Designing an antibody Fv against the ATP synthase epsilon chain

The target is the ATP synthase epsilon chain of a Rickettsiales bacterium: MITEIVSPSKIIFSENIDFIILPGEEGDLGIFDKHTPTITNLRIGLIYIYKDSSLFKLFLISKGVCEITEEKCTILTEEAEDTNDIKIEVMKKLLSENKKNKIVEQKIKALENKYYS

The starting Fv, numbered sequentially along each chain, is: VH: DVQLQESGPSLVKPSQTLSLTCSVTGDSIAKTVNSWIRKFPGNRLEYMGFVKYDGKTYYNPSLKSRISITRDTSKNQYYLDLNSVTTEDTATYYCANSGGAYWGQGTLVTVSA VL: DIVLTQSPATLSVTPGNSVSLSCRASQSIHMHLHWYQQKSHESPRLLIKYAMALVSGIPSRFSGSGSGTDFTLSINSVETEDFGMYFCQQSYTNSRTFGGGTKLEIK

Predicted starting complex, target first:
């Protein structure tokens, strides 16, 4: 299944992968080959990307939309960051300073509640 | 078509190192997760470990002090070394990749004095 | 380590009948459960990945269900080529494990 993560300015991720977990607004959604075509809204959260039964990439996204076809899963979001590039302590410091930012708070909560596999 | 083939000795003495090679054709091992699995007498399967496309390895904790999985991407081969074998290591050894989509035919290795 | 318990150990069936094989995990593995078939003198064959995704080329009489700790492999209208061993395997942790297997045999 070809999977893309796209922001307004660039393609952030584009690879053939075998399993993906999306932060759907109604709960986490697992996507694999032969999924029925659909469009779903995504909350702020984590995208888990698996290749050969192993976690390949983990992205933190802002709100977005996933468009799924028989051949492709396309995630449209304003921001996507590889969690390997994220320093959560910096984000916690930003939240503690003079700026009340519910988006940063939700991102920290997602990072703290991630699961491994 | 992707094909995997195990090669190495069929008989190993106790305390020696068991060394096996998996030769892969039809796809690059640099792009896949490459595994070793063994089947004991009595139909028990054990996942021994794997090497990822970034070169990181993961081993079954029961084997962690004795096992090494390495690869040579230029030869499209990956390897199993199992140190200090005993008769309990007698099994059919399989290489597998792509999340279990492709398997070698297996090679029986007997550990005996 | 995550223990996978398969039941029954042996299942006898007349061809044409349907069966279900159980795999239970010692802790939640979400959907990271895969099913294999192994016939005598053959390598394992992947049937189902991620609990329910049928692998390309596998007959549609095979299906998988479950999540968390309880998983089922179903075979509708068993055929003579289906007899053999069936194993579940989890990839939730890097310390991947197999179940003990279920032998499917002719009644």

The site combines strand residues, including target D18, F19, Y50 and F56, with loop residues, including F32, D52, S53 and Y115. Initially the heavy chain meets target D52, L55 and F56, while the light chain covers the aromatic residues F19, F32, Y50, Y115 and Y116 and reaches D18, S53 and S54. All structures and binding changes here are computational predictions, not observations.

1. With heavy-chain V33->I and G99->A in place, the binder is predicted to underperform the starting design by far. V33 lay against target D52 and hydrogen-bonded to it through its backbone, while G99 skimmed D52 and S53. The mutant cannot be placed reliably, so crowding by the larger side chains is only a guess.

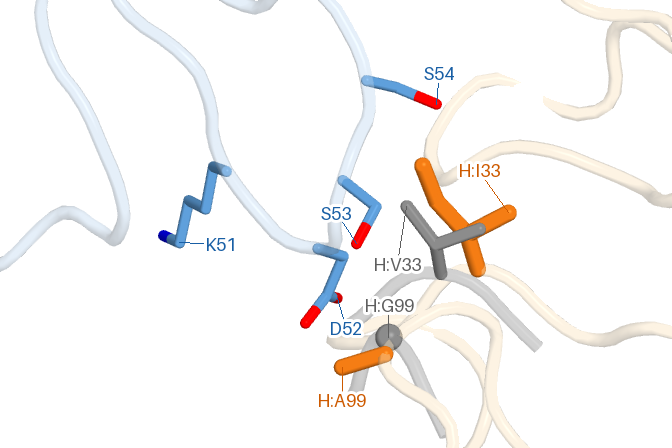
Heavy-chain V33->I and G99->A near target D52 and S53, with old side chains gray, new ones orange and target residues blue. Dashes in these pictures mark polar contacts in a single prediction; the discussion ignores those that don't recur across predictions.

2. When light-chain T93->N is introduced, predicted binding improves. Threonine made no lasting contact, whereas asparagine rests against target Y116, probably because its amide reaches farther. This mutant becomes the running best.

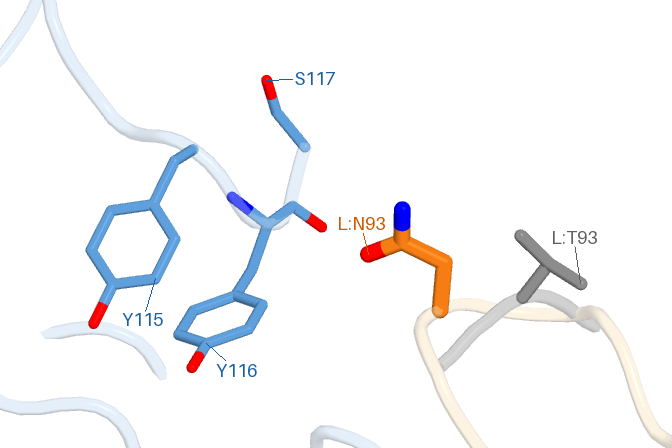
Light-chain T93->N beside target Y115, Y116 and S117.

3. The prediction for light-chain H30->G and Y92->F is essentially unaltered binding. Glycine gives up most of the histidine's contact with target Y115. Phenylalanine lies against target Y115 and S117, replacing the tyrosine's contact with Y116 and hydrogen bond to the Y115 backbone. Neither mutation is kept.

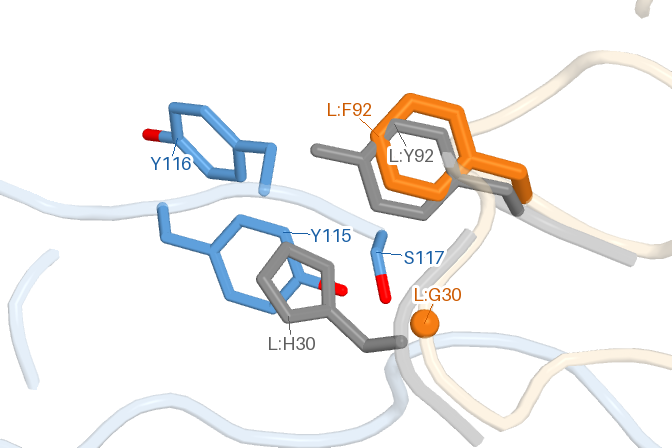
Light-chain H30->G and Y92->F beside target Y115, Y116 and S117.

4. With heavy-chain Y53->F and light-chain H32->L, the binder is expected to outbind the running best. Phenylalanine loses a hydrogen bond to the target L55 backbone but spreads from F56 onto K51 and D52. Leucine loses one to target Y116 but still covers F19 and Y50. Nonpolar side chains plausibly suit these aromatic surfaces, although the credit cannot be divided. Both are carried forward.

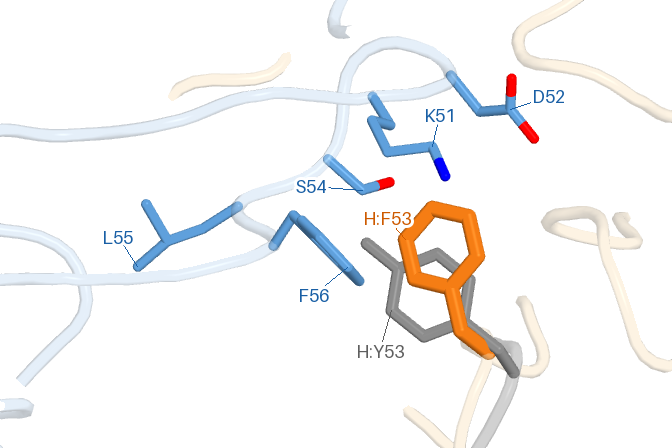
Heavy-chain Y53->F among target K51, D52, L55 and F56.

5. When heavy-chain F53->W and light-chain Y50->I are introduced, predicted binding weakens greatly. The phenylalanine touched target K51, D52 and F56; the tyrosine spanned target D18, F19, Y50 and S53 and hydrogen-bonded to the S53 backbone. No dependable structure emerges to show which replacement is responsible.

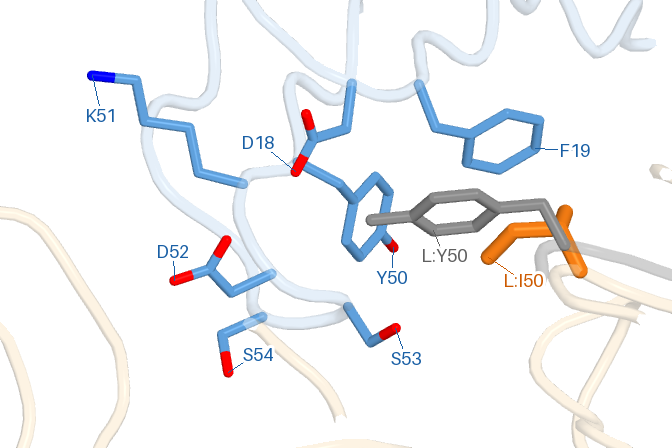
Light-chain Y50->I near target D18, F19, Y50 and S53.

6. For heavy-chain F53->L and light-chain Y92->T, the model gives impaired binding. Leucine retains target K51 and F56 but loses D52, and threonine only grazes Y115, where tyrosine had rested. Hydrogen bonds from heavy-chain K52 and light-chain R96 also disappear. One or both positions may need a ring's broad face.

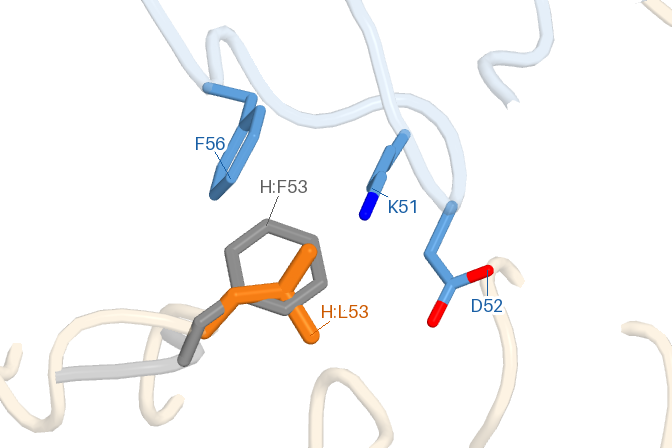
Heavy-chain F53->L beside target K51, D52 and F56.

7. With heavy-chain S98->G in place, the binder is predicted to match the running best. Both residues merely brush target D52, suggesting that the serine hydroxyl contributes little. Neighboring heavy-chain G99 gains a backbone hydrogen bond to target S53 without evident benefit, and serine stays.

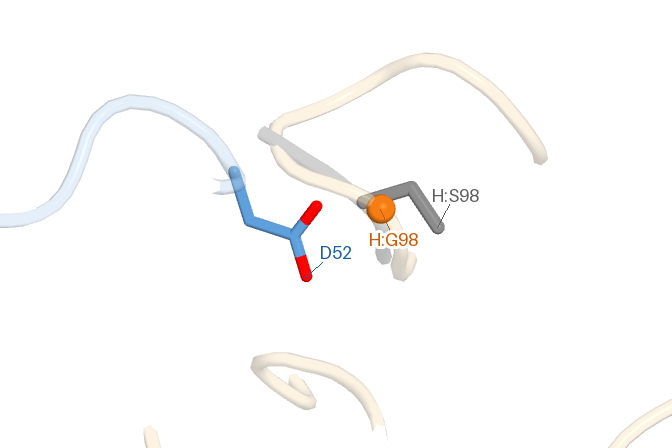
Heavy-chain S98->G near target D52.

8. When heavy-chain K52->F and light-chain H30->W are introduced, computed binding weakens. Phenylalanine trades lysine's hydrogen bond to the target L55 backbone for contact with S54. Tryptophan keeps the histidine's contacts with target I21 and Y115, adds Y48 and hydrogen-bonds to Y115. Extra contact evidently guarantees no gain, though either mutation could be at fault.

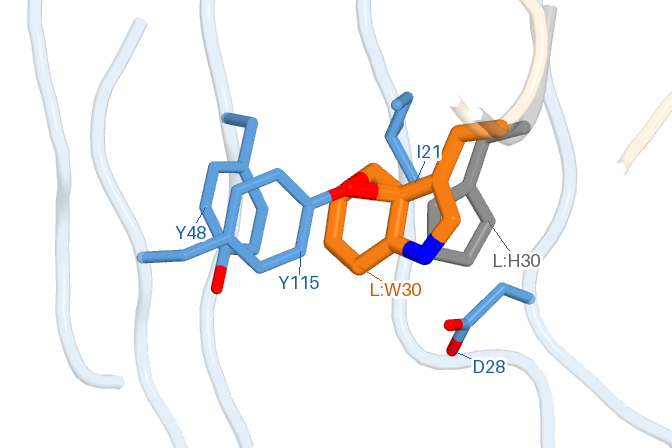
Light-chain H30->W among target I21, D28, Y48 and Y115.

9. The prediction for light-chain L32->S and Y50->M is severely impaired binding. Serine abandons target F19 and scarcely reaches target Y50. Methionine meets target F19, F32 and Y50 but loses D18 and S53, including the backbone hydrogen bond. New heavy-chain bonds to target D52 apparently cannot offset these losses.

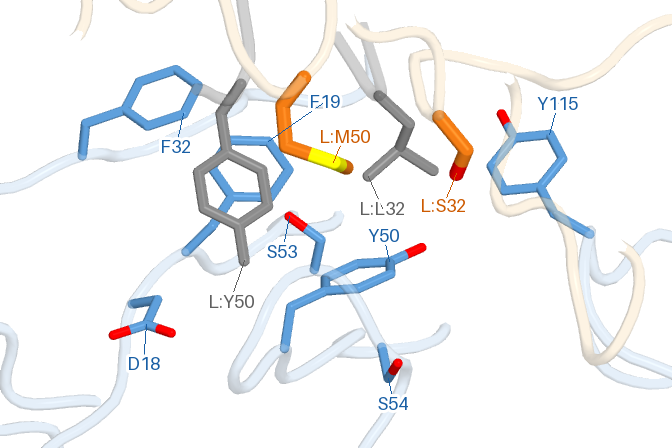
Light-chain L32->S and Y50->M around target D18, F19, F32, Y50 and S53.

10. With heavy-chain S98->A and light-chain Y50->G, the binder is expected to fall far below the running best. Alanine, like serine, remains marginal to target D52. Glycine forfeits the tyrosine's whole network and only skims target F32. Since heavy-chain 98 tolerated glycine, and light-chain Y50 replacements by isoleucine and methionine also accompanied large losses, the missing tyrosine is the likelier cause.

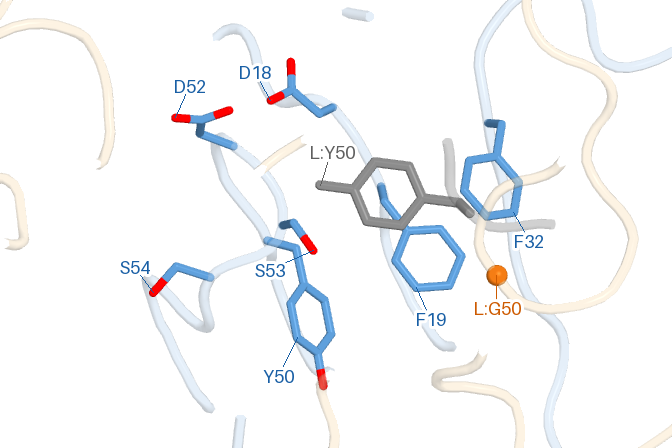
Light-chain Y50->G near target D18, F19, F32, Y50 and S53.

11. When heavy-chain K31->F and light-chain S91->V are introduced, predicted binding weakens. Lysine had only faint contact with target D52, and phenylalanine makes no stable contact. Valine, lacking a hydroxyl, loses serine's hydrogen bond to the target S53 backbone and most of its contact there, which may explain the decline.

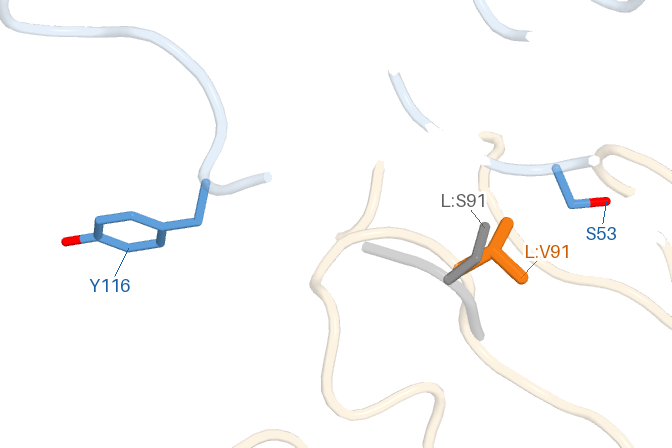
Light-chain S91->V near target S53 and Y116.

12. For heavy-chain F50->L and light-chain S91->A, the model gives impaired binding. Leucine loses a marginal contact with target S54. Alanine cannot keep the bond to the target S53 backbone, and light-chain R96 releases S54. A smaller side chain thus also accompanies a loss at light-chain 91, hinting that the hydroxyl matters.

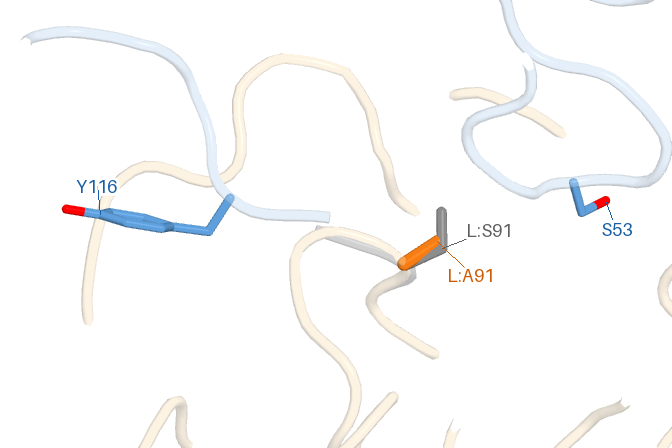
Light-chain S91->A near target S53 and Y116.

13. With light-chain M52->L and Y92->F, the binder is predicted to match the running best. Leucine takes over methionine's contact with target F32, and phenylalanine takes over tyrosine's with Y115. These conservative swaps seem to preserve the nonpolar contacts, and neither is adopted.

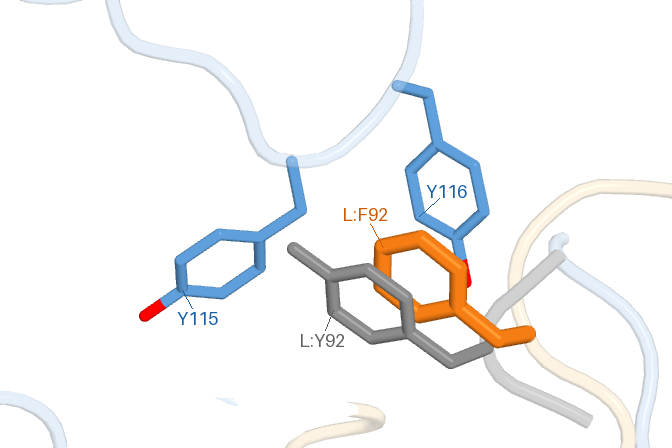
Light-chain Y92->F beside target Y115 and Y116.

14. When heavy-chain F50->L and light-chain Y92->H are introduced, computed binding is essentially unchanged. Leucine again leaves target S54, while histidine keeps a ring against Y115. Heavy-chain K52 loses its hydrogen bond without apparent cost. Leucine's tolerance here points toward light-chain S91->A as the liability in mutant 12. The running best stands.

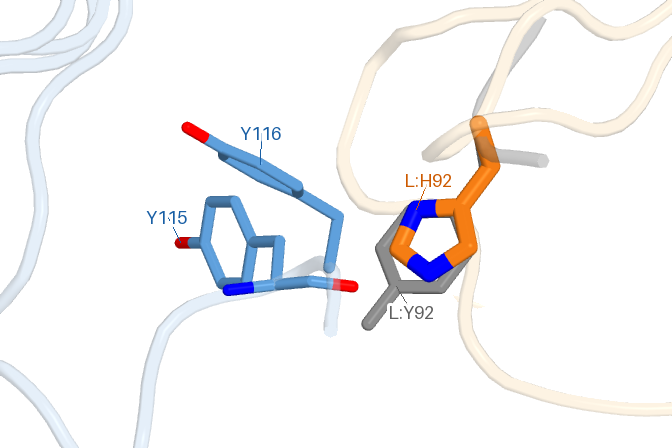
Light-chain Y92->H beside target Y115 and Y116.

15. The prediction for light-chain H30->G alone is essentially unaltered binding. The histidine's contacts with target I21 and Y115 vanish, as does that of light-chain Y92 with Y115. Histidine appears dispensable, but removing it brings no gain by itself, so it stays.

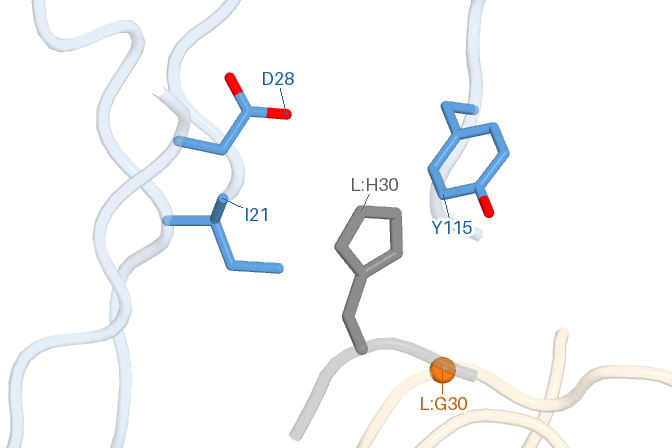
Light-chain H30->G near target I21, D28 and Y115.

16. With light-chain H30->G and Y92->F together, the binder is expected to outbind the running best by a wide margin. Glycine leaves target I21 and Y115, while phenylalanine now covers both Y115 and Y116. Light-chain S28 hydrogen-bonds through its backbone to target Y115, and light-chain N93 to the target S117 backbone. Removing the histidine and the hydroxyl may let the target's tail settle closer. The same pair was neutral in mutant 3, before heavy-chain F53 and light-chain L32 were present, so its benefit seems to depend on that background. Both mutations are carried forward.

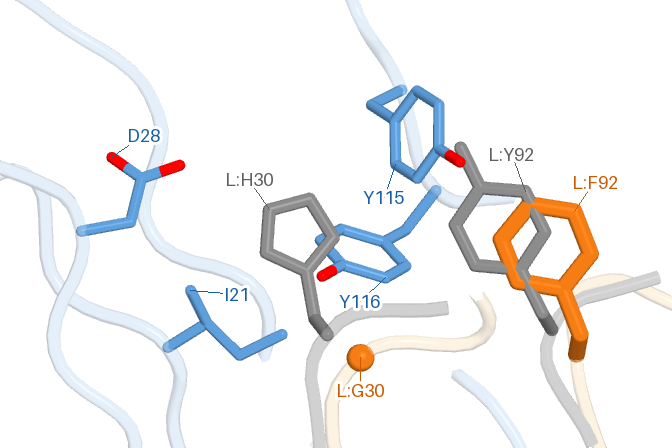
Light-chain H30->G and Y92->F near target I21, Y115 and Y116.

17. When heavy-chain K31->R and light-chain R96->S are introduced, predicted binding weakens sharply. The new arginine reaches the target K51 backbone, where lysine only brushed D52. Serine, presumably too short, loses the old arginine's hydrogen bond to target S54. The light-chain S28 bond to target Y115 also goes. The S54 bond was likewise lost in mutants 6 and 12, suggesting that it matters.

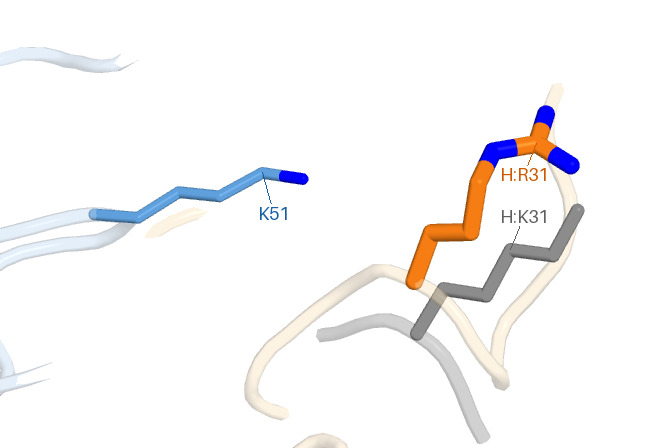
Heavy-chain K31->R beside target K51.

18. For heavy-chain T32->E and light-chain H34->Q, the model gives severely impaired binding. Threonine was barely in reach of target D52, but glutamate puts a negative charge close to that aspartate. Glutamine preserves histidine's contact with target S53. Repulsion is a plausible cause, although light-chain S28 and L32 also lose contacts and neither mutation is tested alone.

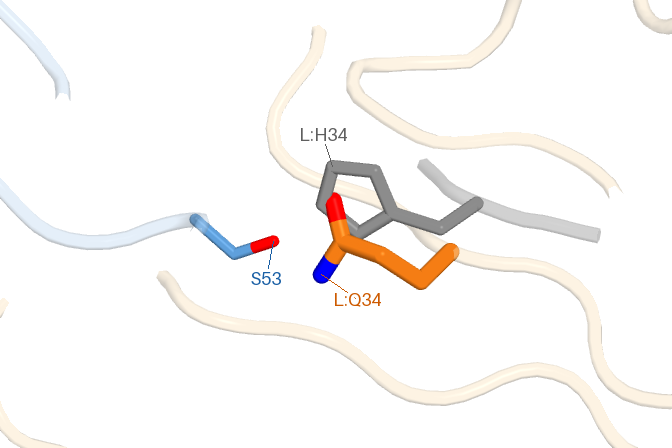
Light-chain H34->Q beside target S53.

The best design overall is mutant 16, which carries heavy-chain Y53->F and light-chain H30->G, H32->L, Y92->F and T93->N. It has a confidently modelled interface and is predicted to bind far better than the start: VH: DVQLQESGPSLVKPSQTLSLTCSVTGDSIAKTVNSWIRKFPGNRLEYMGFVKFDGKTYYNPSLKSRISITRDTSKNQYYLDLNSVTTEDTATYYCANSGGAYWGQGTLVTVSA VL: DIVLTQSPATLSVTPGNSVSLSCRASQSIGMLLHWYQQKSHESPRLLIKYAMALVSGIPSRFSGSGSGTDFTLSINSVETEDFGMYFCQQSFNNSRTFGGGTKLEIK

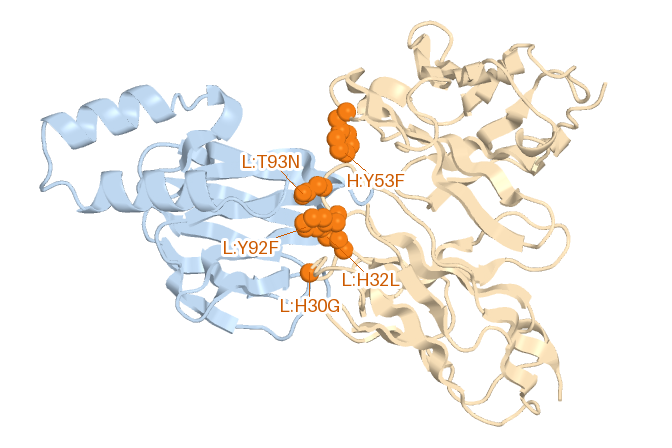
The final complex, with the target pale blue, the binder pale orange and side chains that differ from the start as orange spheres.

The predictions favor a binder that covers this target's aromatic residues with nonpolar side chains and hydrogen-bonds to its S53 and S54 loop. At the center, they favor light-chain Y50, whose ring and hydroxyl suit target D18, F19, Y50 and S53, supported by light-chain L32 on the aromatics, S91 at the S53 backbone and R96 at S54. Target F32 accepts methionine or leucine at light-chain 52, and heavy-chain F53 suits target K51, D52 and F56. At the target's tail, Y115 to S117, the favored arrangement is light-chain F92 and N93 together with glycine at light-chain 30.

The changes to avoid, all inferred from paired mutations, are replacing light-chain Y50, removing the polar groups of light-chain S91 or R96, shrinking the side chains at light-chain 32 and 92 to serine or threonine, and placing added bulk or negative charge near target D52.